# Shaping a helical minibinder around a protease's loop methionine

A methionine sits in a loop of a serine protease from Paenibacillus glacialis, offering a flexible, greasy side chain to any protein that settles beside it. Here that protein is a 73-residue minibinder, which meets the target with two helices. Every structure and outcome below is computed, so better binding always means a prediction, never a measurement.

Target sequence: MDYFHLSLDPRISDPAEPAGLSNVVKTEMLTSSRSHELRELELQFPIRGVGQPTYPDYLERPFPLLSDGLKRLIEMYCPRMPYEPVGLLDIGRMRHDTYWLMVPPRNACLSGQSQFHPDGSLKELVLDSNKVGEQMLFQIDGIRETEIVIHLAVAESLLRRDFTGIKLTRVKQDTSH

Starting binder: NKEDDKILKRFFKRSKLLLKLLVKYLKKNGSSAYEEAEKLLIDVFQKAYKVSKRRAKRLAKIVMKALKKKVKQ

This is the structural model for those sequences.
């Protein structure tokens, strides 16, 4: 079964970025055991200063954020995954956009064939086909980066629609026994 | 109205930065900006609080009344 890395299309110029989100939301809260803490937070942020901000359906900085339309599609495949609203504010333009912070399950499917740079950052992600399971959307456990991976069924559904700012890359699998 | 009060209590607790920025904007731009602020609040209630447009309009009016009071001080 094919899996795809979900990322922001690098051709998007000036993607909107919530200033201060990483000061309020800590990586430890983005787990099943602590995601309930997100409901108590004030998740309204001014956007970081850029000339002409764009609002694609997928944002990455500082954490993955889904547009309302993309969230509705993903929610059909992941209805029990936590989603918390995050407000992006451009007060100078009197603009407010609601995005969704998701808390994907962590999947311990990292193959030993995965490659890392000397500083410990991920160079090439390889999934262990015996460990990946059948999850529709997950993040990789055991790396410092947030790497969102989606099942082929979700990827095909995304591609049938006119979402903007999405890049899908097939993820290599280790099938050795 | 019990449900409206519950939503408003949650909104005021979770939106202190938004409200501060809106007051600052309204003080700077005067009454011509009030319609824009109300539309923004309607969108917040509809999307982040998942209420009907009719309820969102009612809640936004209540918030705008509080904002107008703050602008006057």
């Amino acid at each position: 079964m094919d899996y795809f890395h979900l990322s922001l299309d690098p051709r998007i110029s000036d993607p909107a970025e919530p200033a201060g989100l990483s000061n309020v939301v800590k990586t430890e809260m983005l787990t099943s055991s602590r995601s309930h803490e997100l409901r108590e937070l004030e998740l309204q942020f001014p956007i970081r200063g850029v000339g002409q901000p764009t609002y694609p359906d997928y944002l990455e900085r500082p954490f993955p954020l889904l547009s309302d339309g993309l969230k509705r599609l993903i929610e059909m495949y992941c209805p029990r995954m936590p989603y918390e609203p995050v407000g992006l504010l451009d007060i100078g333009r009197m603009r407010h956009d609601t995005y969704w912070l998701m808390v994907p399950p962590r999947n311990a499917c990292l193959s030993g064939q995965s490659q890392f740079h000397p500083d410990g950052s991920l160079k090439e992600l390889v999934l262990d086909s015996n460990k990946v399971g059948e999850q529709m959307l997950f993040q990789i456990d055991g790396i410092r980066e947030t790497e969102i991976v989606i099942h082929l069924a979700v990827a095909e559904s995304l591609l049938r629609r006119d979402f903007t700012g999405i890049k899908l890359t097939r993820v290599k699998q280790d099938t050795s026994h | 109205n019990k449900e409206d009060d519950k939503i408003l209590k949650r909104f005021f607790k979770r939106s202190k930065l938004l409200l501060k920025l809106l007051v600052k904007y309204l003080k700077k731009n005067g009454s011509s900006a009030y319609e824009e602020a109300e539309k923004l609040l309607i969108d917040v209630f509809q999307k982040a609080y998942k209420v009907s447009k009719r309820r969102a309009k009612r809640l936004a009016k209540i918030v705008m009344k509080a904002l107008k009071k703050k602008v006057k001080q």

The methionine is the target's M94. With the target's L89 and I91, it forms a hydrophobic patch covered by the binder's L18, L21, L22 and Y25 from helix 1, and E36 and L40 from helix 2. Helix 2 continues past the target's H96, T98 and P85, while the earlier part of helix 1 lies along an acidic stretch containing the target's E40 and E42.

Each trial changes the template, meaning the best binder so far, and is judged against it.

## Helix 1 and the hydrophobic patch

Trial 1 makes the changes L21→E and L22→P, and the result is a much poorer predicted binder. In the template, these leucines rest on the target's I91 and M94 respectively. The variant cannot be placed on the target with confidence. Glutamate brings a charge to a greasy surface, and proline removes a backbone hydrogen bond from the helix, so either could be responsible.

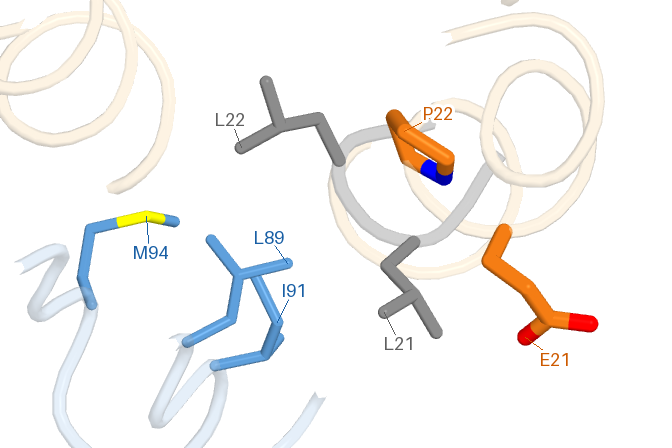
L21→E and L22→P, laid onto the earlier design's pose near the target's L89, I91 and M94, with old side chains gray, new ones orange and target residues blue. Each close-up shows one of several predicted models, with close polar atoms joined by dashes; the text follows the consensus of the predictions, so the two can differ.

Trial 2 pairs K16→E with L21→Y and gives a poorer predicted binder. The binder's K16 had a hydrogen bond, involving backbone, with the target's E42, and L21 lay against the target's I91. Again the model finds no reliable placement. A new acid beside E42 may be repelled, and tyrosine may fit the leucine's spot badly, but the two effects cannot be separated.

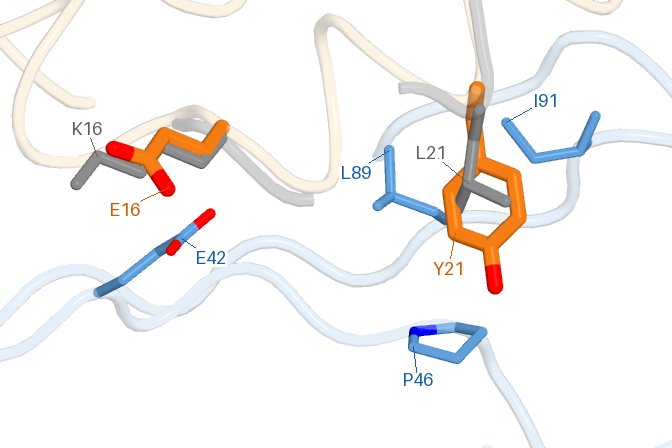
L21→Y and K16→E, with the target's E42, P46, L89 and I91.

## Helix 2 along the target's strands

With V44→L and K47→W, trial 3 is a poorer predicted binder than the template. Leucine keeps the valine's contact with the target's H96. The binder's K47 had leaned on the target's T98, whereas tryptophan only grazes T98 and nearby D68. The binder's R14 gains a hydrogen bond to the backbone of the target's L41, without rescuing the design. A slender, positive lysine may suit this polar edge better than a rigid ring, though the leucine could also carry a cost.

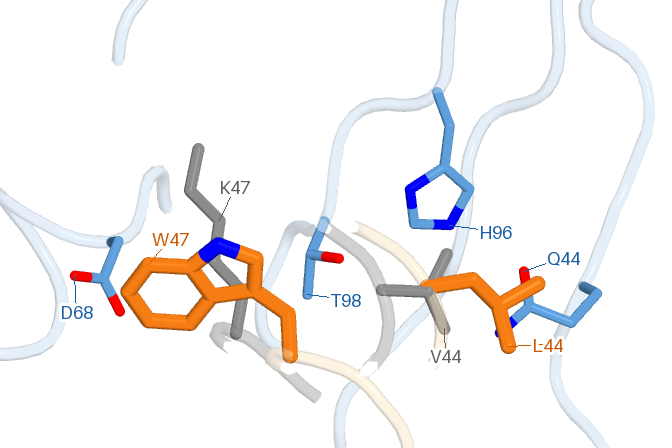
K47→W and V44→L, with the target's Q44, D68, H96 and T98.

## The edges of the interface

Trial 4 tests R14→E alone, which yields a poorer predicted binder. This helix 1 arginine only brushes the target, but its neighbors there include the acids E42 and E84. With glutamate in its place, the model no longer settles on a trustworthy pose. Charge repulsion is the likely reason, suggesting that even a lightly touching residue has to suit its electrostatic surroundings.

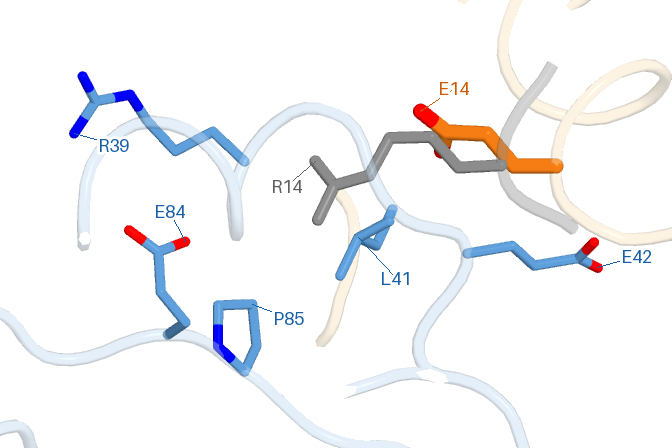
R14→E, with the target's R39, L41, E42, E84 and P85.

Trial 5 changes I42→T in the binder's helix 2, and this is a better predicted binder. Neither side chain makes a lasting contact with the target, so the contacts do not explain the gain. Threonine is smaller and more polar, and any benefit may act through the binder's own structure. T42 joins the template.

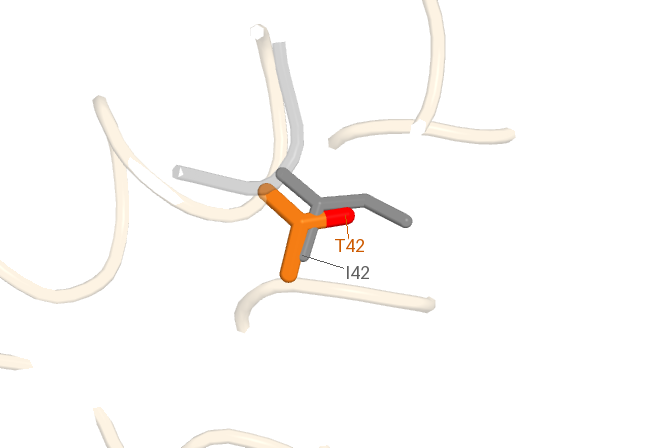
I42→T, with no target residue close enough to be drawn.

In trial 6, S15→T produces a much poorer predicted binder. The helix 1 serine was just within reach of the target's E42, while threonine presses against the target's Q44. It adds only a methyl group, but that creates a branch next to the backbone, which helices tend to dislike and which may crowd the approach to the target.

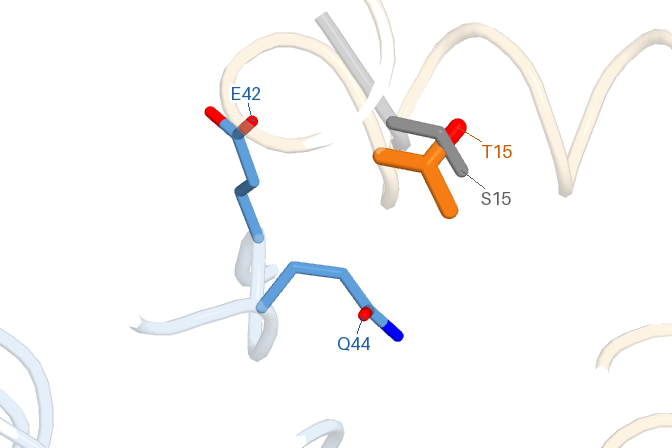
S15→T, with the target's E42 and Q44.

## Polar groups facing the target

Trial 7, V44→T, is a poorer predicted binder. Like the valine, threonine sits against the target's H96, and it adds a hydrogen bond to it. Elsewhere, the binder's L17 picks up the target's Q44 and L89, and its L18 reaches H96. These extra contacts make the loss hard to explain. Since the two side chains have nearly the same shape, one possibility is that pulling a hydroxyl out of water costs more than the new bond repays.

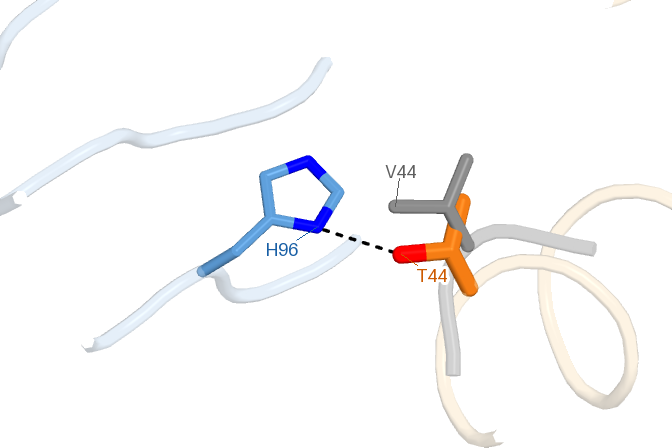
V44→T, with the target's H96.

Trial 8 combines K16→R and K50→Q, making a much better predicted binder. Arginine keeps the backbone-mediated hydrogen bond to the target's E42 and adds a salt bridge with it. In the loop after helix 2, the binder's K50 had been close to the target's K71, positive against positive. Glutamine hydrogen-bonds to K71 instead and preserves the contact with the target's W100.

One change adds an attraction and the other removes a likely repulsion, although their shares of the gain are unknown. Both go into the template, alongside T42.

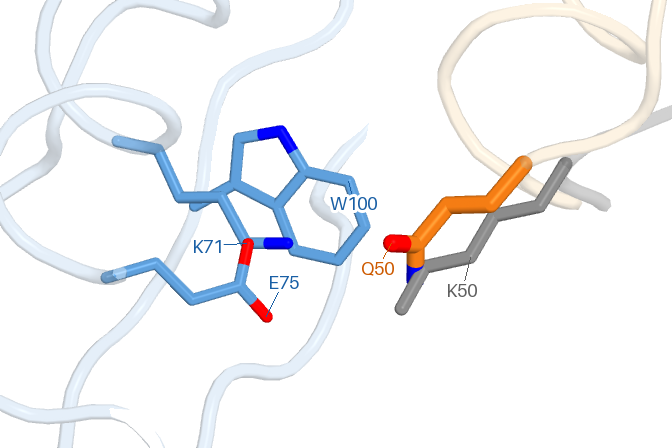
K50→Q, with the target's K71, E75 and W100.

## Packing across both helices

L17→I and A48→V come together in trial 9, a much poorer predicted binder. In helix 1, the leucine lay against the target's L89. Isoleucine retains the backbone hydrogen bond with the target's E42, but its packing moves from L89 to E42. In helix 2, valine meets the target's P85 as alanine did, yet the binder's K47 loses the target's D68, and its Q50 loses W100. Isoleucine may have the wrong shape to reach L89, and valine may prop the end of helix 2 away from the surface.

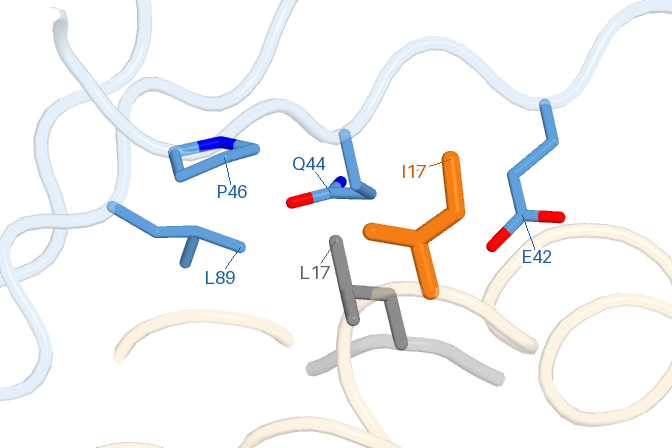
L17→I, with the target's E42, Q44, P46 and L89.

Trial 10 brings in L26→F and L40→M, and the outcome is a better predicted binder. Position 26, in helix 1, has no persistent target contact with either residue. In helix 2, methionine keeps the leucine's contacts with the target's M94 and H96 and also reaches R95 between them. A long, unbranched side chain plausibly follows this surface more closely, but an indirect contribution from phenylalanine cannot be excluded. The template takes both F26 and M40.

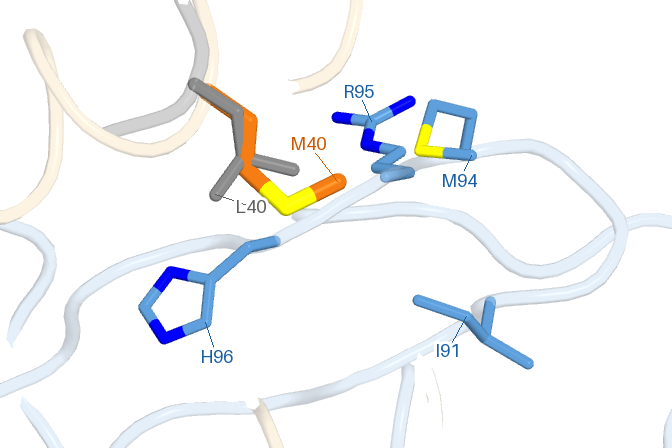
L40→M, with the target's I91, M94, R95 and H96.

For trial 11, the changes are Y25→I and A48→I, giving a much poorer predicted binder. The binder's Y25 rested on the target's M94, and isoleucine touches both M94 and I91. Position 48 stays against the target's P85. However, the binder's L17, L18 and L22 lose their contacts with the target's L89, H96 and I91 respectively. As in trial 9, a larger residue at 48 accompanies lost packing elsewhere, hinting at limited room over P85. Neither trial tests that position alone.

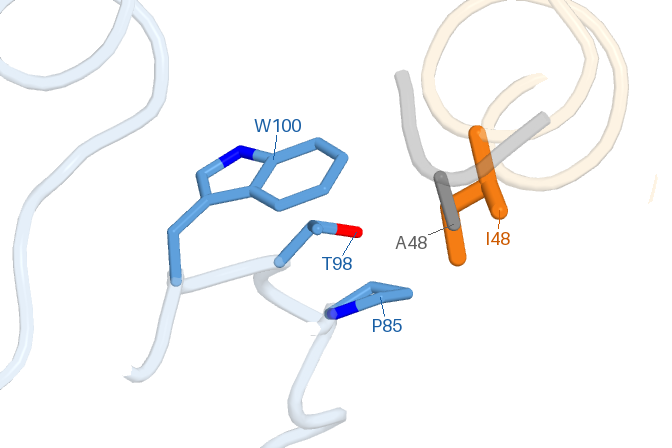
A48→I, with the target's P85, T98 and W100.

## Around the target's M94 and E42

A37→I, on its own in trial 12, makes a poorer predicted binder. The helix 2 alanine skims the target's M94, while the bigger isoleucine holds no consistent contact with the target. The binder's E36 also loses M94, and its L22 loses the target's I91. The added bulk may disturb how the two helices sit around the patch.

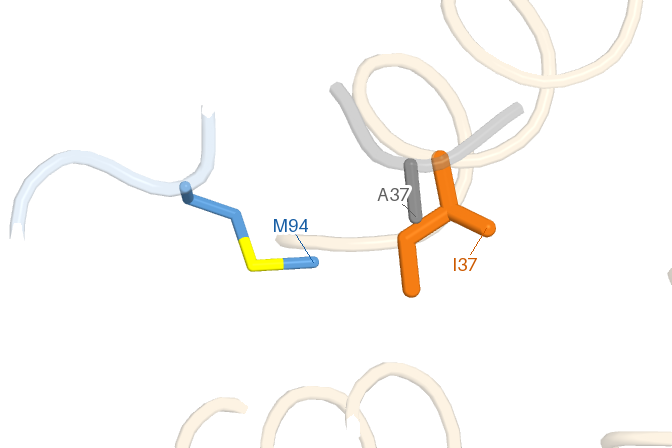
A37→I, with the target's M94.

Trial 13 joins L17→I with A37→M and is a much poorer predicted binder. Isoleucine again keeps the backbone hydrogen bond but trades the target's L89 for E42. Methionine, unlike the alanine, makes firm contact with the target's M94.

Helix 1's contacts are reshuffled as well. The binder's L21 moves from the target's I91 to L89, and its L22 loses both I91 and M94, while its L18 gains Q44 and its Y25 gains I91. Bulk at position 37 may again be displacing neighbors. Isoleucine at 17 is equally suspect, having now appeared in two large setbacks, each time with a different partner.

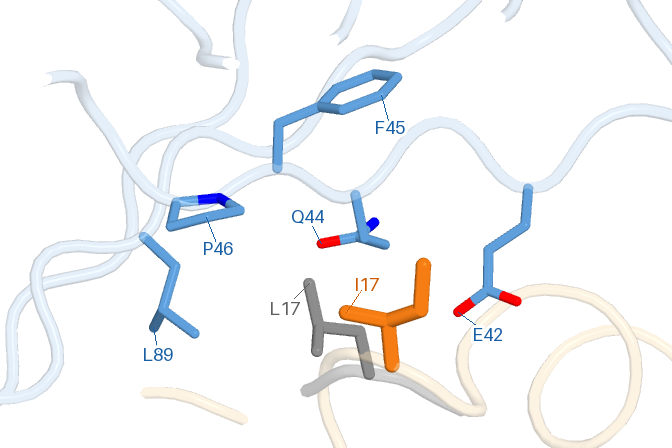
L17→I, with the target's E42, Q44, F45, P46 and L89.

After K13→H in trial 14, the design is about as good a predicted binder as before. The helix 1 lysine formed a salt bridge with the target's E40 in the starting design, but by now it only glances off E40 and E42. Histidine does the same, which may be why the swap matters so little. The template keeps K13.

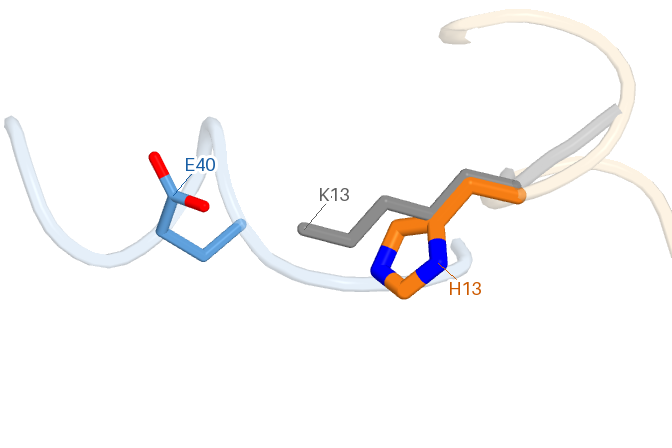
K13→H, with the target's E40.

Trial 15 applies E36→F and M40→S to helix 2, and a much poorer predicted binder results. The glutamate touched the target's M94, and phenylalanine spreads over M94, R95 and H96, the residues the binder's M40 had covered. Serine reaches only H96, adding a hydrogen bond there.

The whole binder shifts. Its L18 gains a backbone hydrogen bond with the target's E42 and a contact with Q44, and its Y25 hydrogen-bonds to the backbone of the target's I91. Meanwhile its L17, L18 and L22 come off the target's L89, H96 and I91. Moving bulk one helical turn along may unseat the helices, and the new polar bonds evidently do not compensate.

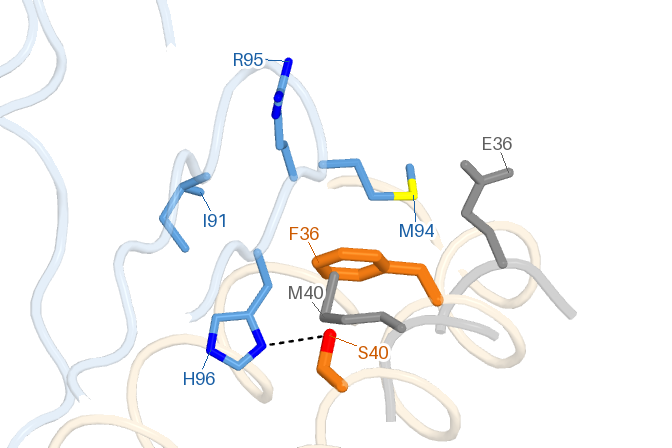
M40→S and E36→F, with the target's I91, M94, R95 and H96.

## The resulting interface

The best design is the template from trial 10, carrying K16→R, L26→F, L40→M, I42→T and K50→Q. It is a much better predicted binder than the start, with a confidently modelled interface.

Final binder: NKEDDKILKRFFKRSRLLLKLLVKYFKKNGSSAYEEAEKMLTDVFQKAYQVSKRRAKRLAKIVMKALKKKVKQ

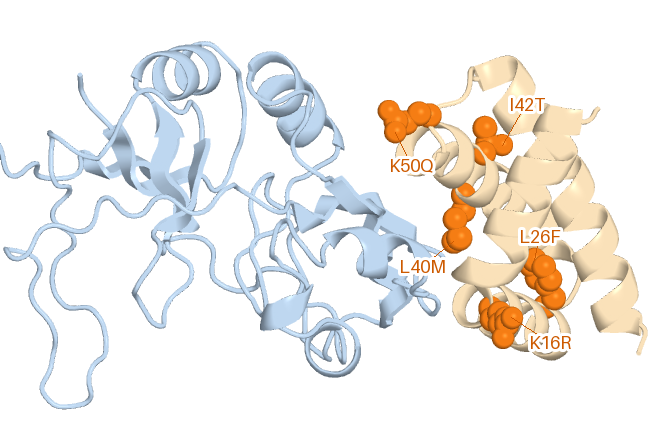
The whole final complex, with the target pale blue, the binder pale orange and the side chains that differ from the start shown as orange spheres.

## What this target wants

The predictions favor a hydrophobic center. The binder's L17, L18, L21, L22 and Y25 cover the target's L89, I91, M94 and H96. From helix 2, E36 meets the target's M94, a flexible M40 spans M94 to H96, and a nonpolar V44 rests on H96. Small residues are preferred nearby: serine at 15 and alanine at 37, and more tentatively alanine at 48, over the target's P85.

Around that center, the predictions favor positive side chains facing the target's acids. In the final model, the binder's R14 forms a salt bridge with the target's E84, and its K47 lies against D68 and T98. Its R16 and L17 have backbone hydrogen bonds with the target's E42, and its R10 bonds to the backbone of the target's R39. Arginine at 16 and neutral glutamine at 50 are favored as a pair, though the R16 salt bridge and the Q50 contacts of trial 8 are not evident in the final model.

The predictions argue against an acid at binder position 14, threonine at 15 or 44, and isoleucine at 37. Paired changes also cast doubt on an acid at 16, isoleucine at 17, charge or proline over the hydrophobic patch, and moving bulk from 40 to 36. Above all, they favor keeping the leucines of helix 1 seated over gaining a new contact at their expense.